Designing a minibinder for a DUF3892 domain protein

The target is a DUF3892 domain-containing protein from Nannocystaceae, possibly one domain of a longer chain. Its site combines strands, neighbouring loops and a short helical stretch. All structures and outcomes here are computed, not measured in a laboratory.

Target sequence: MPTSTLIVTRIKRNSNSSISHLSGGSGSTAWEHSSLDAKRFIERGTHHYRVRTANGPCVEVVNLTNGGWYLRSQPDSSKDNNLEDLPEY

Starting binder, 64 residues: MSRAEFDALSKKPINFSDFPADARRILRKNGLPPLDGWNRSDRRMAIKILAAHDPSFVEIIKKL

The target's strands supply Arg13, Leu64 and Tyr70 to Ser73. Its loops supply Asn16 to Ser18, Thr65, Asn66 and Pro75, and the helical stretch carries Glu84 and Asp85. Each step makes replacements in the binder and is compared with the template, the best design up to that point.

1. What does D7E/D42S do to the starting design? Result: The variant underperforms badly in silico, and no reliable complex is predicted. Binder Asp7, in helix 1, only grazes target Ser17. Asp42, in helix 3, packs against target Tyr70 and Arg72, with a hydrogen bond to the first and a salt bridge to the second. Serine is shorter and uncharged, so D42S is the likelier cause.

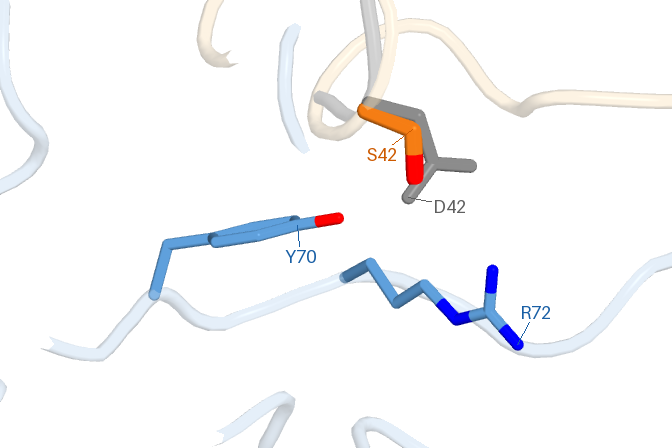
D42S, laid onto the template's pose near target Tyr70 and Arg72, with the old side chain gray, the new one orange and target residues blue. These views use one predicted model apiece and draw its polar contacts as dashes; the text goes by what most predictions agree on, which may be fewer bonds.

2. How does G37N/N39Q, in the loop before helix 3, compare? Result: It outperforms the template in silico and replaces it. Gly37 has no lasting contact, and Asn39 hydrogen-bonds to the backbone of target Ser73. That bond goes, but both new side chains rest against target Pro75, and binder Leu32 now meets target Tyr70. The broader contact may explain the gain, which belongs to the pair.

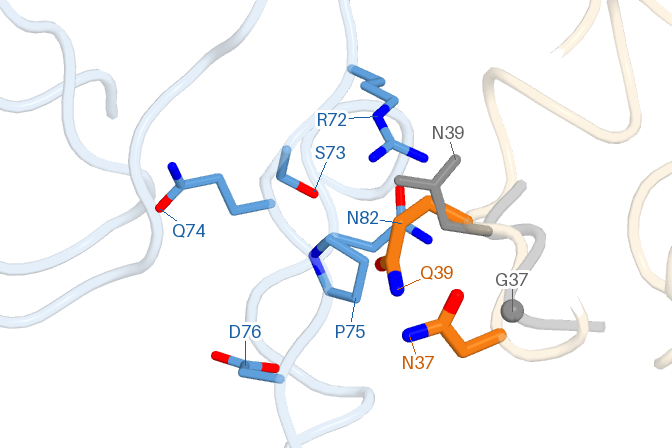
N39Q and G37N beside target Ser73 and Pro75.

3. What follows from Q39L/S41W? Result: The design is far inferior by the score and cannot be placed with confidence. In the template, Gln39 lies against target Pro75. Ser41, in helix 3, sits among target Tyr70, Arg72 and Glu84, hydrogen-bonding to Glu84 and the Leu71 backbone. Tryptophan probably cannot fit this tight, polar spot, although Leu39 may contribute.

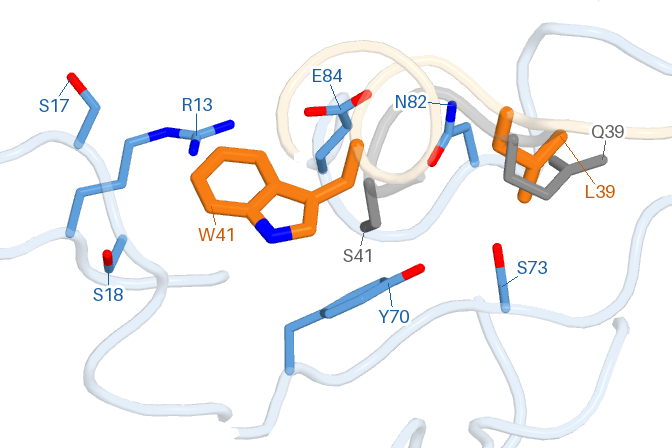
S41W and Q39L with target Tyr70, Ser73 and Glu84.

4. How does K29A/Q39N fare? Result: In silico, it underperforms. Position 29, in helix 2, bonds to target Thr65 through its backbone, and alanine keeps that bond. Asn39 gives up target Pro75 and returns to the Ser73 backbone. This suggests that glutamine's extra reach is useful, though removing the lysine could also matter.

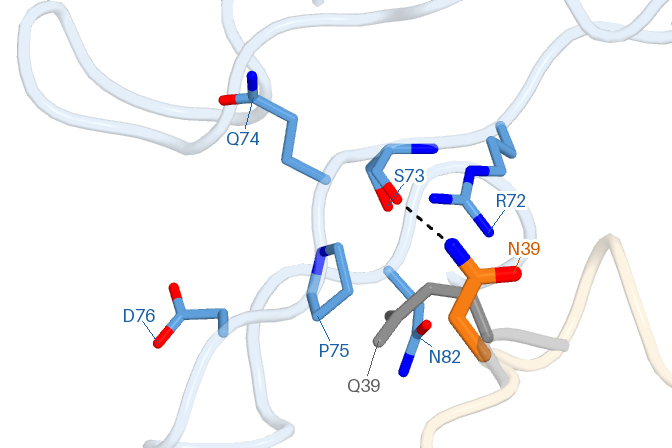
Q39N near target Ser73 and Pro75.

5. What happens with R40A/S41H in helix 3? Result: By the score, the variant is much inferior. Ala40 still touches target Glu84 but lacks arginine's salt bridge to Asp85. His41 packs against target Ile19, Tyr70 and Glu84 without either of serine's hydrogen bonds. Binder Gln39 gains a bond to target Asn82, while binder Arg44 loses one to the Ser17 backbone. The new contacts apparently do not repay the polar ones lost.

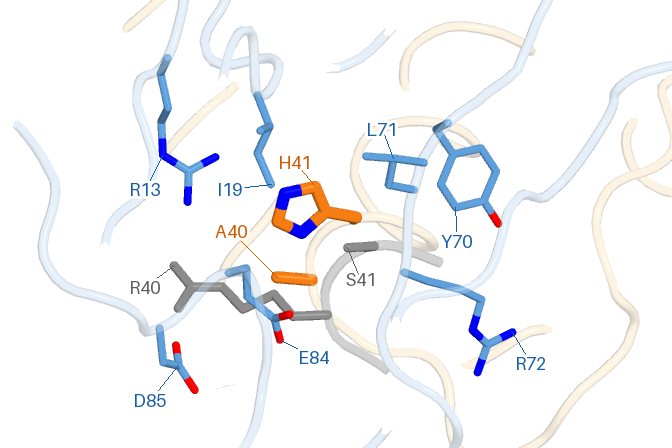
S41H and R40A among target Ile19, Tyr70, Leu71, Glu84 and Asp85.

6. What is the effect of R40A/K48M? Result: This pair underperforms in silico. The salt bridge to target Asp85 disappears again. Further along helix 3, Lys48 hydrogen-bonds to target Ser18, whereas methionine has no donor group and only brushes it. The binder's loop also rearranges, with Asn37 leaving target Pro75 and Gln39 reaching Ser73. Either missing polar link could account for the decline.

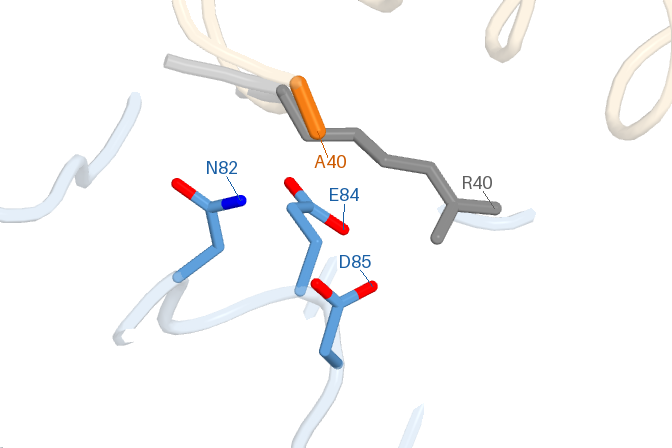
R40A opposite target Glu84 and Asp85.

7. How does R3I/R40Y perform? Result: It is far inferior by the score. Arg3, in helix 1, hydrogen-bonds to target Ser17, but isoleucine makes no lasting contact. Tyr40 lies against target Glu84 with no charge to offer Asp85, and binder Asp42 stops packing against target Tyr70. An aromatic ring seems a poor substitute for arginine here, though its effect is mixed with that of R3I.

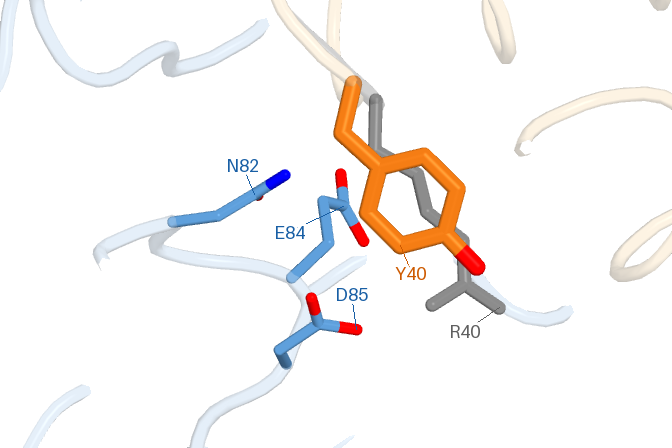
R40Y with target Asn82, Glu84 and Asp85.

8. Where does N37W/R40L stand? Result: The design underperforms the template in silico. Trp37 touches target Pro75, as asparagine does, and binder Gln39 adds contacts with target Ser73. Leu40 retains the packing against target Glu84 but cannot pair with Asp85. Hydrophobic bulk appears not to compensate for the missing charge.

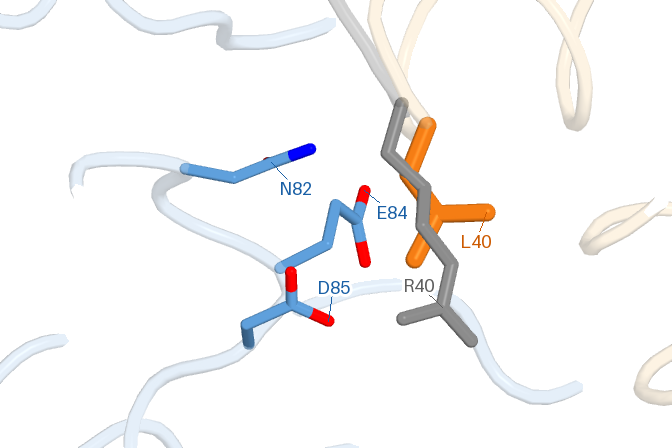
R40L facing target Glu84 and Asp85.

9. What does N30T/G31D do where helix 2 ends? Result: The variant is inferior by the score. The Asn30 backbone hydrogen-bonds to target Thr65, while Thr30 hardly reaches it. Asp31 packs against Thr65, which glycine only skims. Binder Asp7 takes over from Arg3 in bonding to target Ser17, and binder Asn37 leaves target Pro75. Asparagine and glycine readily adopt the backbone angles common at helix ends, so the replacements may distort this turn.

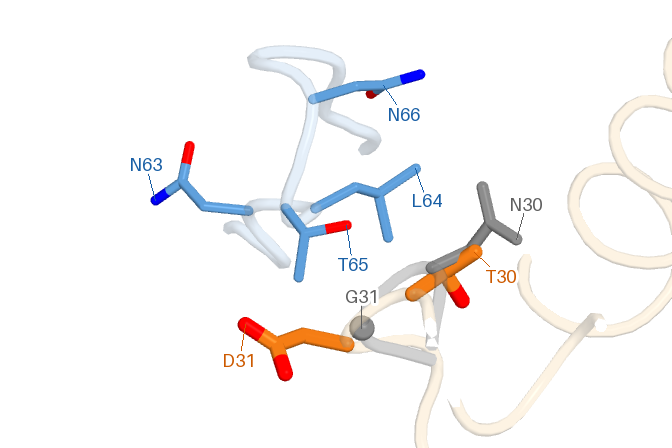
G31D and N30T along target Asn63 to Asn66.

10. How does R40A/K48L turn out? Result: It underperforms in silico. Ala40 forfeits the salt bridge to target Asp85, and Leu48 loses touch with the target, including lysine's partner Ser18. Binder Gln39 picks up target Arg72 and Ser73 as Asn37 leaves Pro75. The pattern resembles step 6, but the shared R40A prevents a separate verdict on position 48.

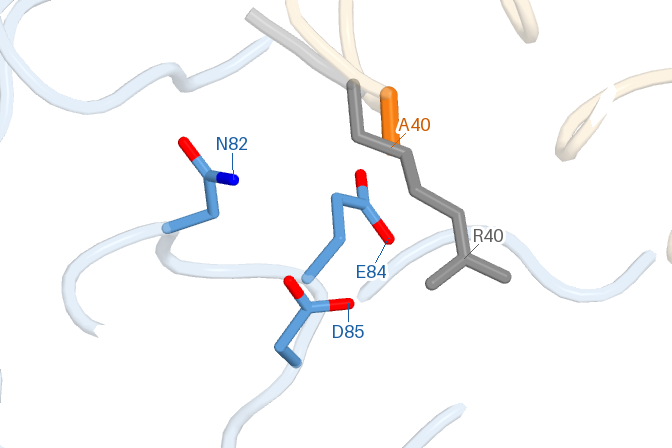
R40A near target Asn82, Glu84 and Asp85.

11. What comes of G31Q/P33L in the loop after helix 2? Result: By the score, it is inferior. Gln31 packs against target Thr65, but Leu33 loses proline's contact with Val62. Binder Asn30 gains a bond to target Asn66, and Gln39 gains Arg72 and Ser73, while binder Asn37 leaves target Pro75. The contacts give no clear explanation, although this turn may prefer glycine.

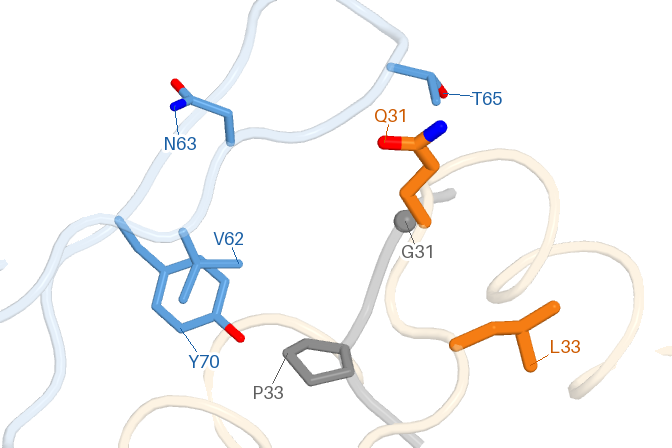
G31Q and P33L near target Val62, Asn63 and Thr65.

12. What does S41Y/R44E do in helix 3? Result: It underperforms by a wide margin in silico, with no dependable binding geometry. Tyrosine puts a ring in Ser41's narrow space. Arg44 lies near the like charge of target Arg13, but it forms a salt bridge with Glu84 and bonds to the Ser17 backbone. Glutamate might suit Arg13 yet would probably repel Glu84. Crowding, repulsion or both could be responsible.

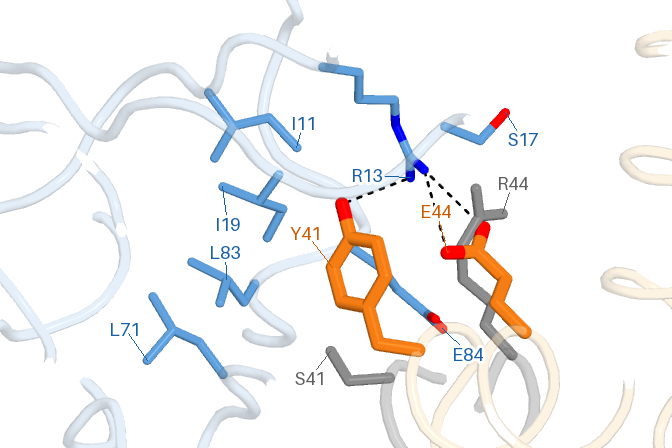
S41Y and R44E with target Arg13, Ser17, Leu71 and Glu84.

13. How does P33V/M45L compare? Result: The variant is superior by the score and becomes the template. Leu45, in helix 3, covers target Leu64 and Tyr70 as methionine does, and its less flexible side chain may suit that hydrophobic patch. Val33 leaves target Val62 and only skims Asn63 and Thr65. Backbone bonds shift from binder Lys29 and Asn30 with target Thr65 to Gly31 with Thr65 and Asn30 with Asn66, while binder Arg3 loses target Ser17. The gain could come from the packing or the repositioned turn.

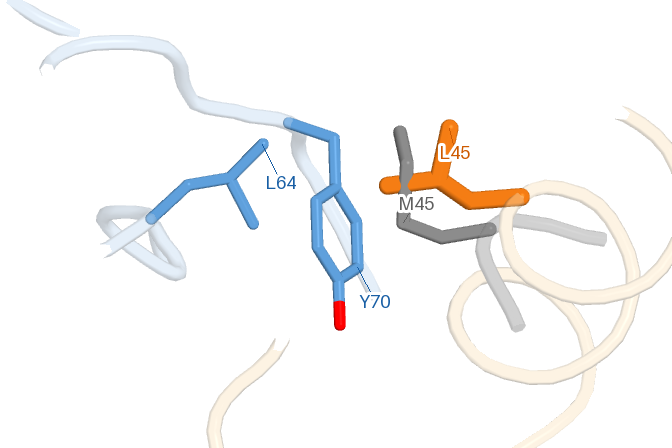
M45L against target Leu64 and Tyr70.

14. What happens with N30H/K48M? Result: In silico it underperforms severely, leaving the placement uncertain. In the template, Asn30 bonds through its backbone to target Asn66, and Lys48 bonds to both Ser18 and the Asn16 backbone. Methionine can make neither of lysine's bonds, and histidine may disturb the turn.

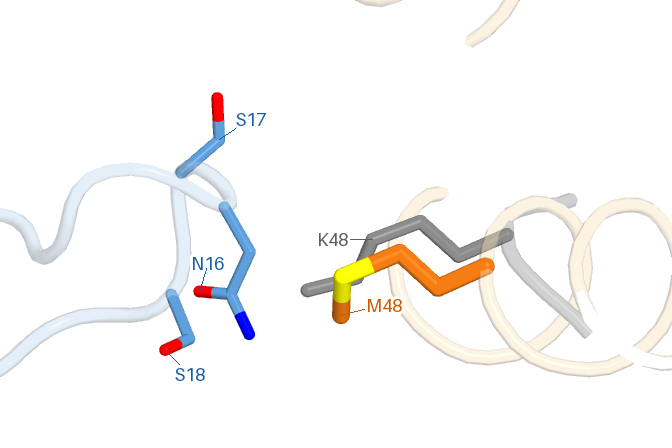
K48M beside target Asn16, Ser17 and Ser18.

15. How does D7M/L45M fare? Result: It is much inferior by the score. Met7 reaches target Arg13, where aspartate has no lasting contact, and Met45 still covers Leu64 and Tyr70. Binder Gln39 moves from target Pro75 to Ser73, Arg44 stops packing against target Glu84, and Lys48 loses target Asn16. This fits a preference for leucine at 45, but Met7 could equally be displacing the binder.

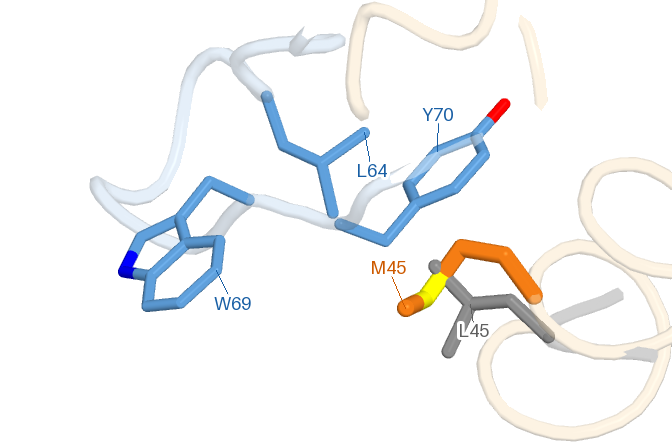
L45M with target Leu64, Trp69 and Tyr70.

16. What is the effect of D7M/N30H? Result: The design underperforms heavily in silico, and no convincing complex emerges. Asp7 has no steady target partner to lose, while Asn30 holds the backbone link to target Asn66. Each replacement has already appeared in another unfavorable pair, so neither can be singled out.

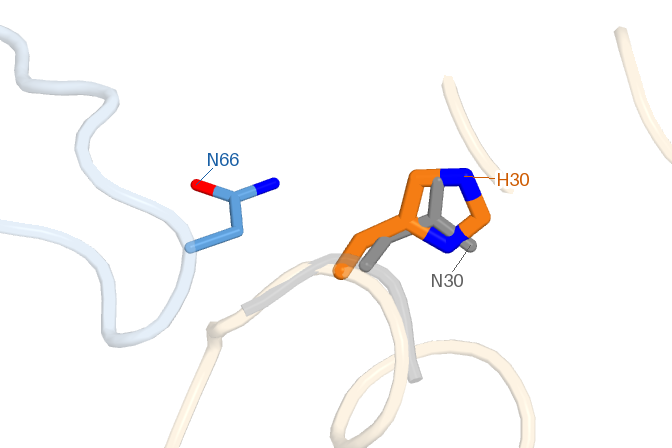
N30H, laid onto the template's pose beside target Asn66.

17. What does R40A/K48M do on the current template? Result: Here it is far inferior by the score, without a reliable docked structure. Arg40 packs against target Asn82 and Glu84 and pairs with Asp85, while Lys48 holds Asn16 and Ser18. The drop is larger than in step 6, perhaps because both residues now have more contacts to lose.

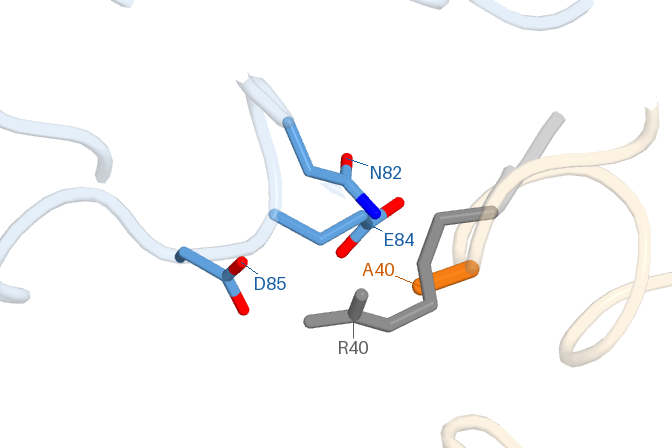
R40A shown with target Asn82, Glu84 and Asp85.

18. How does N30Q/D42T perform? Result: It underperforms greatly in silico, and its position on the target is unresolved. Glutamine lengthens the turn residue that bonds to target Asn66. Threonine removes the charge that pairs Asp42 with target Arg72 and may also lose the bond to Tyr70. As in step 1, a hydroxyl seems unable to stand in for the carboxylate, though Gln30 may share the cost.

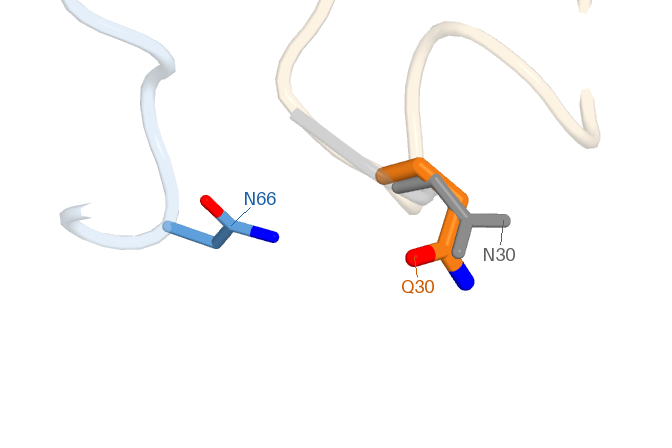
N30Q, laid onto the template's pose next to target Asn66.

19. What follows from L35T/Q39N in the loop before helix 3? Result: The score finds it far inferior. Leu35 grazes target Arg72, and threonine makes no lasting contact. Asn39 trades target Pro75 for packing against Arg72 and a bond to the Ser73 backbone. These changes hardly explain so large a drop, so Leu35 may help support the binder's own loop.

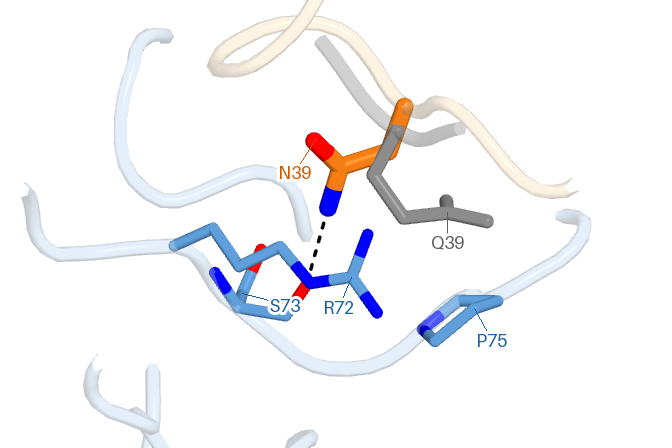
Q39N among target Arg72, Ser73 and Pro75.

The best design overall comes from step 13 and carries P33V/G37N/N39Q/M45L. It far outperforms the starting design in silico and has a confidently predicted interface.

Final binder: MSRAEFDALSKKPINFSDFPADARRILRKNGLVPLDNWQRSDRRLAIKILAAHDPSFVEIIKKL

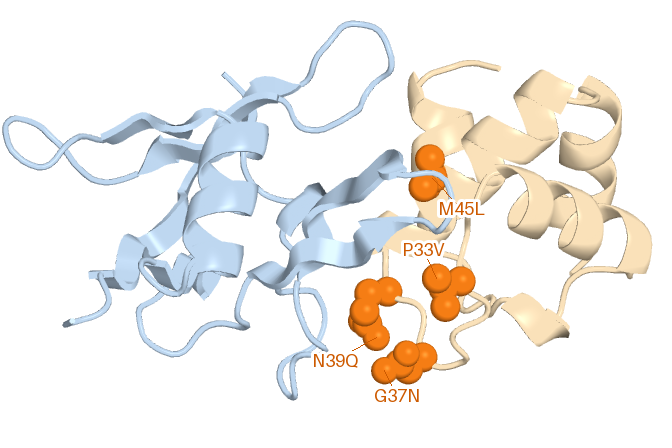
The whole final complex, with the target pale blue, the binder pale orange and side chains that differ from the start as orange spheres.

What does this target want from a binder? Because every step pairs two replacements, preferences at single positions are inferences. The predictions favor an interface carried by helix 3. Binder Arg40 and Arg44 offer positive charge to target Asp85 and Glu84, and Asp42 offers a carboxylate to target Arg72 and Tyr70. Position 41 suits a small hydrogen-bonding side chain, serine, between target Leu71 and Glu84. Leu45 covers target Leu64 and Tyr70, and Lys48 donates bonds to target Asn16 and Ser18.

At the edges, the predictions favor Gln39 against target Pro75 and a binder Asn30–Gly31 turn whose backbone meets target Thr65 and Asn66. Val33 and Asn37 come with the gains but make no firm contact in the final model. The computed outcomes argue against rings at 41, loss of charge at 40, 42 or 48, charge reversal at 44, methionine at 7, asparagine at 39 and replacements in the 30–31 turn.